# Designing an antibody against a Cro/CI family regulator

The surface this antibody Fv covers is a patch of helix and adjoining loop on a Cro/CI family transcriptional regulator from Pasteurellaceae. All structures and binding outcomes here are computer predictions, and none has been measured.

Target: MTPIEKAIQAVGSQAKLAKALGKKSQFIYRMKKKDGKIATQDISPDKWAEVTGLRKAELFPDYQD

Starting design: VH: QVQLQQSGDDLVKPGASVKLSCKASGYTFTDFTMDWIKQRPGQGLEWIGRIIISLNLEYYNEIFKGKATLTVDISSSTAYIQLSSLSSEDSAVYFCARRDSRLRAMDYWGQGTSVTVSS VL: DIQMTQSPASLSASVGETVTITCRTSGDVGLDLAWYQQKQGKSPQLLVYNANNLADGVPSRFSGSGSVTQYTLKISSLQPEDFGNYYCQHSVGVHITFGGGTKVEIK

Modelled complex:
Amino acid sequence: MTPIEKAIQAVGSQAKLAKALGKKSQFIYRMKKKDGKIATQDISPDKWAEVTGLRKAELFPDYQD
Amino acid sequence: QVQLQQSGDDLVKPGASVKLSCKASGYTFTDFTMDWIKQRPGQGLEWIGRIIISLNLEYYNEIFKGKATLTVDISSSTAYIQLSSLSSEDSAVYFCARRDSRLRAMDYWGQGTSVTVSS
Amino acid sequence: DIQMTQSPASLSASVGETVTITCRTSGDVGLDLAWYQQKQGKSPQLLVYNANNLADGVPSRFSGSGSVTQYTLKISSLQPEDFGNYYCQHSVGVHITFGGGTKVEIK
Repeated sequence: MTPIEKAIQAVGSQAKLAKALGKKSQFIYRMKKKDGKIATQDISPDKWAEVTGLRKAELFPDYQD
Repeated sequence: QVQLQQSGDDLVKPGASVKLSCKASGYTFTDFTMDWIKQRPGQGLEWIGRIIISLNLEYYNEIFKGKATLTVDISSSTAYIQLSSLSSEDSAVYFCARRDSRLRAMDYWGQGTSVTVSS
Repeated sequence: DIQMTQSPASLSASVGETVTITCRTSGDVGLDLAWYQQKQGKSPQLLVYNANNLADGVPSRFSGSGSVTQYTLKISSLQPEDFGNYYCQHSVGVHITFGGGTKVEIK
């Protein structure tokens, strides 16, 4: 599973994840369609981890800790 | 000093609803999540759900959907749980607990509120 | 969902003994495992977080260990105040589960 797919599964749906992040569903869809990686420019890694309950290592496997 | 002060014990009739409170002090309320836990007499701990306070976002254990509703009042630093359609199976102690995202665990717990559903 | 099997359900031990409580998970929970102590009539208190870190104020006779699917809480040199119930808890994702608990009785 890609990082964005893990985030969707953890929250329960794409729509709920988008709402929790204050974004439209297309925001999530674009990440799924592109490469499944989670961008951190608009929404911080801490907020992604808080909303999903996942560790940052699960969400951002390419980042150094 | 972190403190979670829960409302007093309740005796309620079947079919009624009850709303329990958990007042937080000694920390920034919106920086943490609040979890709720049920414990029936002589039984273990059962997670009800959590509310991410800064986002007003709730997650529920599936078995408590429709039974429990979690809310907060940020201005009074108080979390609430409402339990609906009460039956004898809802007689339990209900705890609120603060979850620290760095620990990924509940580091402070309220004293618990006992709800007794009379026959 | 990740299932939690805690064992034993109860144990009796003498003051000064070492006891071990085990928590097994149906899936890999990594470091996302905590242990709580609940004395009779009281709220649970955090003992261990991230599988092996002691919470503040917890005596060093408590230790957590384990990884992947098997986790252990060890109480060395059991004291009378250690009587009570112990619970493991995973925290993978937003939905968490407690183990069934272990009652520790001092004889």

HC and LC mark the antibody's heavy and light chains, each numbered sequentially; residues without either prefix belong to the target. Initially, HC CDR2 lies against Val11, Lys16, Ala20, Lys47, Glu50 and Val51. HC CDR3 and the LC loops meet Thr52, Gly53 and Arg55. Each variant is built on and compared with the reference, the best design so far.

## LC L31I

What is the expected outcome of LC L31I? Binding is likely comparable to the reference. In CDR1, LC Leu31 only grazes Arg55, whereas isoleucine packs against it. The closer contact brings no clear benefit, and the substitution is not kept.

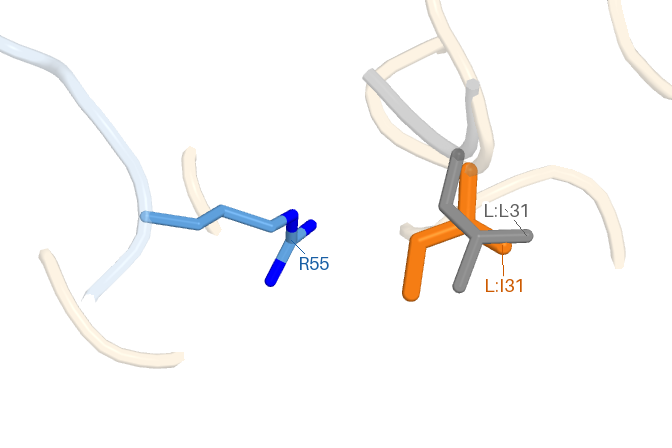
LC L31I beside Arg55, with the old side chain gray, the new one orange and target residues blue. Here and below, any dashes link polar atoms that lie close in one sampled model; the text follows the consensus of the predictions, so the two can differ.

## HC L55Y

Does HC L55Y strengthen the hold on the target? Yes, predicted binding improves. Leucine at this CDR2 position packs against Lys47 alone, while tyrosine reaches Glu50 too, its broad ring plausibly covering the hydrocarbon parts of both side chains.

Nearby, HC Leu57 gains contact with Val51. HC Tyr59 loses contact with Lys16, and the framework's HC Lys65 comes near that like charge. This variant becomes the reference.

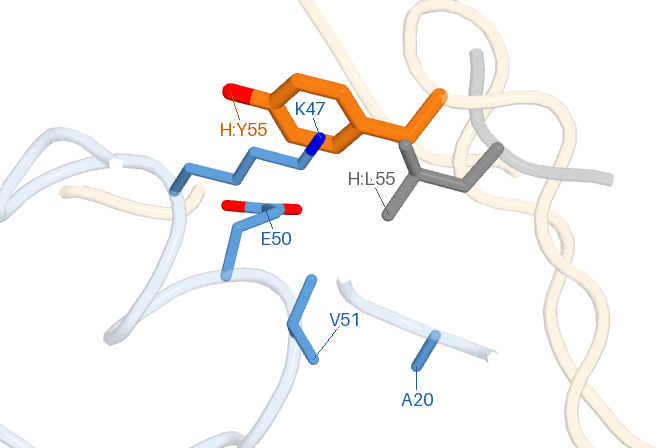
HC L55Y with Ala20, Lys47, Glu50 and Val51.

## LC L31I with HC Tyr55 in place

Does LC L31I leave the target more firmly bound in this background? No, just as firmly, the model predicts. Isoleucine again packs against Arg55, and HC Tyr59 regains Lys16, but the reference stands.

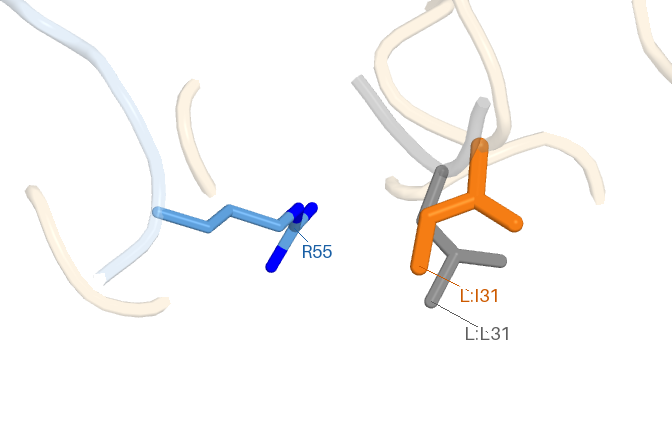
LC L31I next to Arg55.

## LC V92H

Does the LC V92H variant bind more tightly? Yes, it is predicted to. LC Val92 in CDR3 has no consistent contact with the target. The longer histidine lays its ring against Leu54, probably helping by covering more hydrophobic surface. It is carried forward.

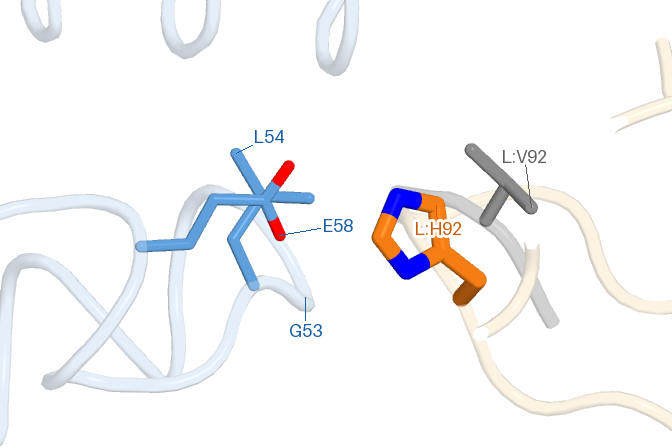
LC V92H with Gly53, Leu54 and Glu58.

## HC L57D

How is HC L57D expected to fare? Binding is likely impaired, and severely. HC Leu57 in CDR2 rests on Ala20 and Val51, where aspartate would presumably pay to shed water without finding a charged partner. The model cannot place this variant confidently, so its contacts are unknown. Leucine stays.

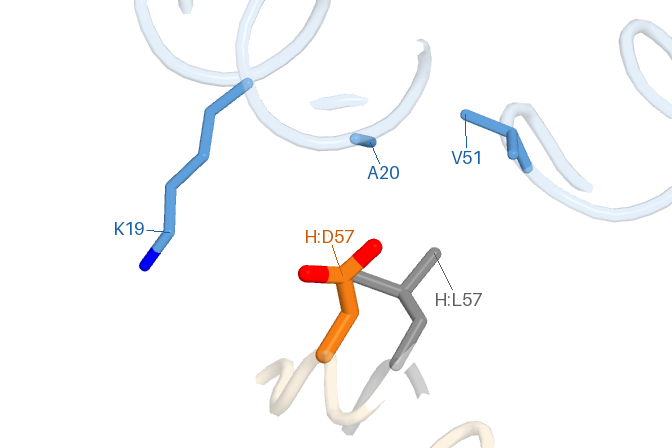
HC L57D with Lys19, Ala20 and Val51.

## HC S101K

Does HC S101K strengthen binding? No, predicted binding stays roughly where it was. Serine in CDR3 only brushes Glu50, while lysine forms a salt bridge with it. The cost of desolvating and ordering a flexible side chain may cancel the attraction. Serine remains.

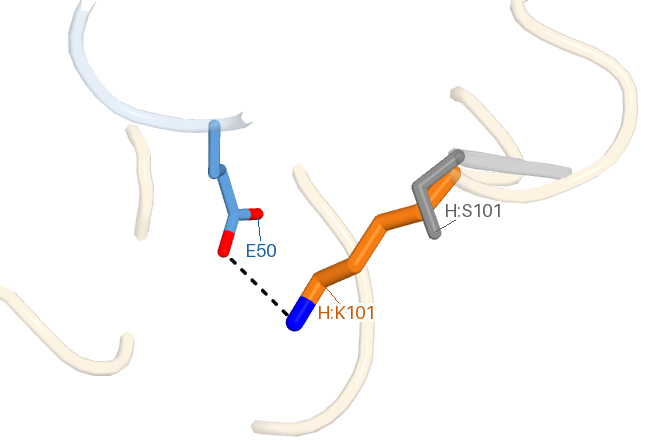
HC S101K beside Glu50.

## LC D32E

Is the target held more firmly with LC D32E? No, far less firmly in the prediction. LC Asp32 in CDR1 both packs against Arg55 and forms a salt bridge with it. Glutamate keeps the bridge but loses the packing, and its extra methylene brings negative charge near Glu58. Poorer fit and repulsion may both contribute. Aspartate is retained.

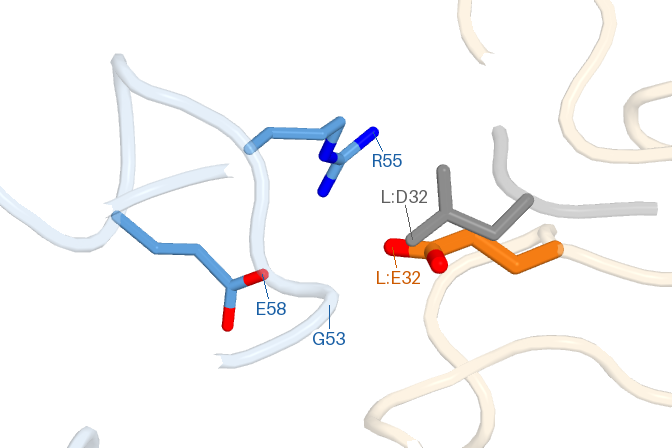
LC D32E with Gly53, Arg55 and Glu58.

## HC I52L + HC Y59V + LC G93T + LC V94A

Does the HC I52L + HC Y59V + LC G93T + LC V94A variant bind more tightly? No, computed binding is much weaker. In the reference, HC Ile52 packs against Glu50, and HC Tyr59 hydrogen-bonds to the Val51 backbone. LC Gly93 makes a backbone-to-backbone hydrogen bond with Gly53, and LC Val94 rests on Thr52.

Valine lacks tyrosine's hydroxyl, threonine may crowd the backbone pairing, and alanine offers less surface. With no reliable modelled arrangement and four simultaneous changes, none can be singled out. All are dropped.

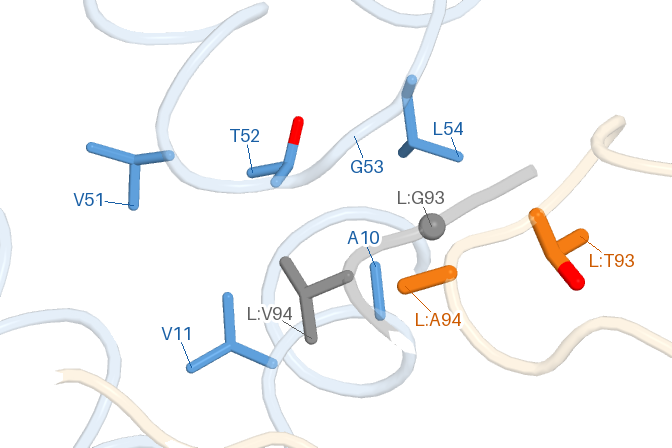
LC G93T + LC V94A with Ala10, Val11, Val51, Thr52, Gly53 and Leu54.

## HC T33A + HC R99L + LC L31I + LC H92Y

What is expected of HC T33A + HC R99L + LC L31I + LC H92Y? Binding is likely comparable to the reference. Both HC substitutions give up marginal contacts with Glu50, and LC Ile31 packs against Arg55. LC Tyr92 preserves the Leu54 contact while adding packing and a hydrogen bond with Glu58. Gains and losses may cancel, or all may be small. None is adopted.

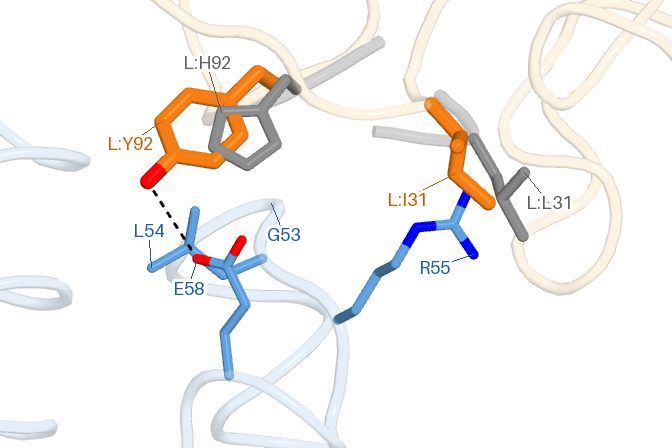
LC H92Y + LC L31I with Gly53, Leu54, Arg55 and Glu58.

## HC T33S + HC R104H + LC L31I + LC I96L

Does HC T33S + HC R104H + LC L31I + LC I96L strengthen the hold? Yes, modelled binding is stronger. HC Ser33 in CDR1 hydrogen-bonds to Glu50, which threonine scarcely reached. In CDR3, HC His104 gives up arginine's hydrogen bond to the Gly53 backbone but still packs against Arg55, without the clash of positive charges. LC Ile31 also packs against Arg55, while LC position 96 makes no steady contact before or after.

Relieving repulsion is a plausible explanation, but this variant does not isolate it. All four enter the reference.

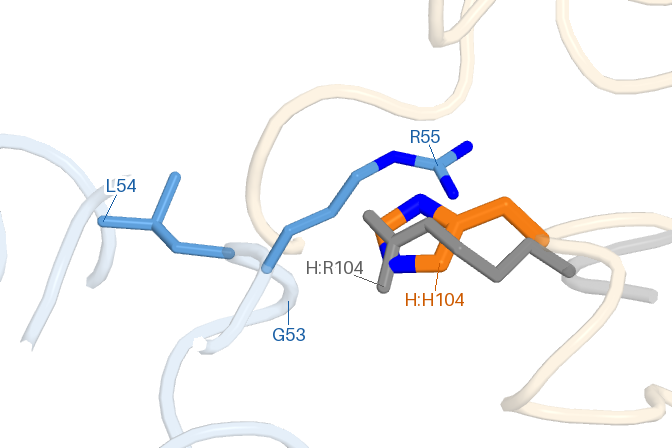
HC R104H with Gly53, Leu54 and Arg55.

## HC H104Y

Does HC H104Y leave the target more firmly bound? No, predicted binding is about as firm. Tyrosine keeps the Arg55 packing, adds packing on Leu54 and hydrogen-bonds to that residue's backbone. The contacts do not explain why this brings no gain. Histidine stays.

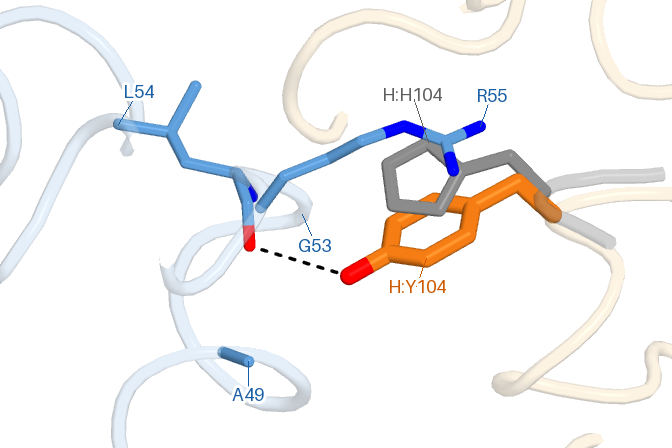
HC H104Y with Ala49, Gly53, Leu54 and Arg55.

## LC D32L

Does the LC D32L variant bind more tightly? No, it is predicted to bind more weakly. Leucine packs against Arg55 but cannot form the salt bridge. Arg55 also loses its hydrogen bond with LC Asn50 and its packing with HC His104, although LC His92 gains a hydrogen bond to Glu58.

Together with the glutamate result, this suggests that the position needs both negative charge and short reach. Aspartate stays.

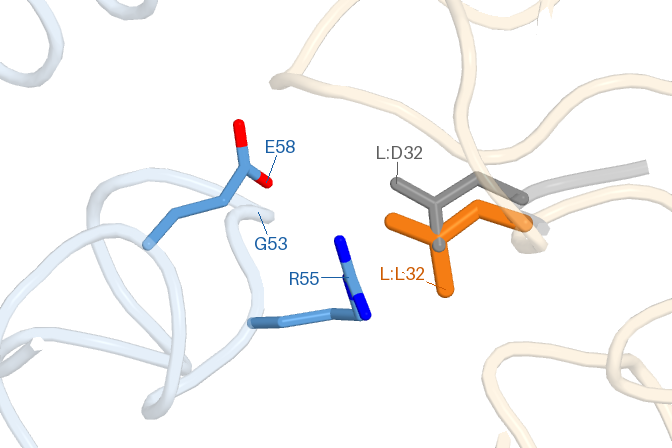
LC D32L with Gly53, Arg55 and Glu58.

## HC Y55Q

What is the outlook for HC Y55Q? Binding is likely impaired relative to the reference. Glutamine packs against Lys47 and hydrogen-bonds to it, but tyrosine's Glu50 contact disappears, as does the hydrogen bond from HC Ser33 to Glu50. Leucine also reached only Lys47, so spanning both residues seems to be the advantage of tyrosine, which is retained.

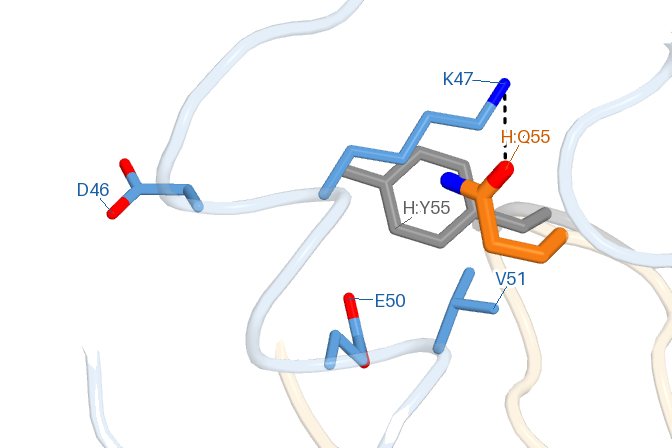
HC Y55Q with Asp46, Lys47, Glu50 and Val51.

## HC S33A

Does HC S33A strengthen binding? No, the prediction hardly moves. Alanine loses the hydrogen bond and only skims Glu50, suggesting that this bond contributes little. The reference keeps serine.

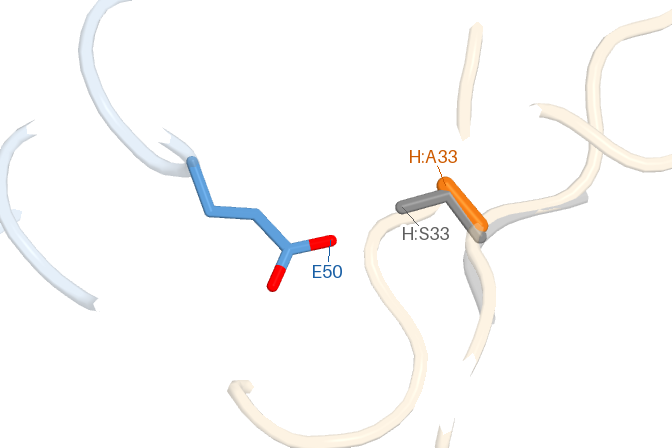
HC S33A beside Glu50.

## HC S101P

Is the target held more firmly with HC S101P? No, about as firmly, according to the model. Proline loses serine's faint contact with Glu50, and the HC Ser33 hydrogen bond goes too. Since serine, lysine and proline perform alike, this position appears tolerant. The reference is unchanged.

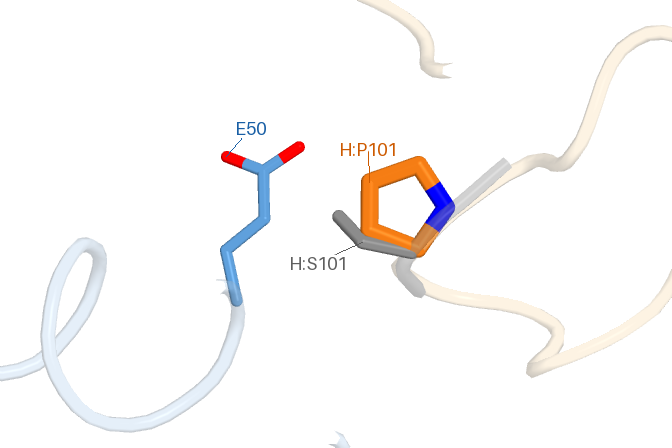
HC S101P near Glu50.

## The resulting design

The best design carries HC T33S + HC L55Y + HC R104H + LC L31I + LC V92H + LC I96L. It is predicted to bind far better than the start, with a confidently modelled interface.

Final design: VH: QVQLQQSGDDLVKPGASVKLSCKASGYTFTDFSMDWIKQRPGQGLEWIGRIIISYNLEYYNEIFKGKATLTVDISSSTAYIQLSSLSSEDSAVYFCARRDSRLHAMDYWGQGTSVTVSS VL: DIQMTQSPASLSASVGETVTITCRTSGDVGIDLAWYQQKQGKSPQLLVYNANNLADGVPSRFSGSGSVTQYTLKISSLQPEDFGNYYCQHSHGVHLTFGGGTKVEIK

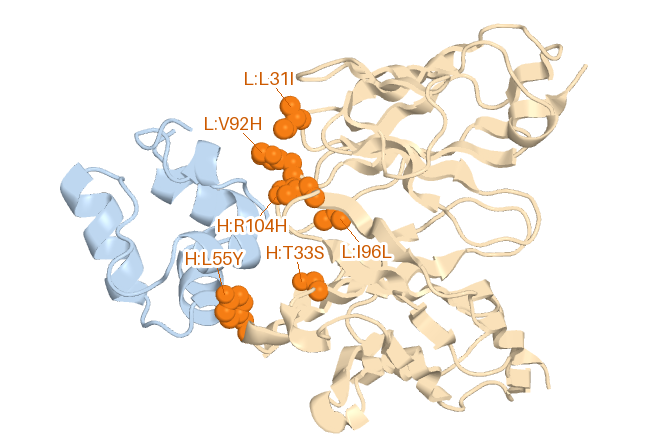
The final complex, with the target pale blue, the binder pale orange and side chains that differ from the start as orange spheres.

## What this target wants

On the helical surface, the predictions favor an aromatic ring at HC 55 spanning Lys47 and Glu50, and a hydrophobic side chain at HC 57 over Ala20 and Val51. Along the loop, they favor a ring at LC 92 against Leu54. Arg55 is best met by a short acid at LC 32, supported by LC Asn50 and a largely uncharged ring at HC 104.

HC Ile52, HC Tyr59, LC Gly93 and LC Val94 are worth preserving, though they were only changed together. Extra polar contacts to Glu50 from HC 33 or HC 101 offer little predicted gain. The predictions argue against aspartate at HC 57, giving up the ring at HC 55, and either lengthening or neutralizing LC Asp32.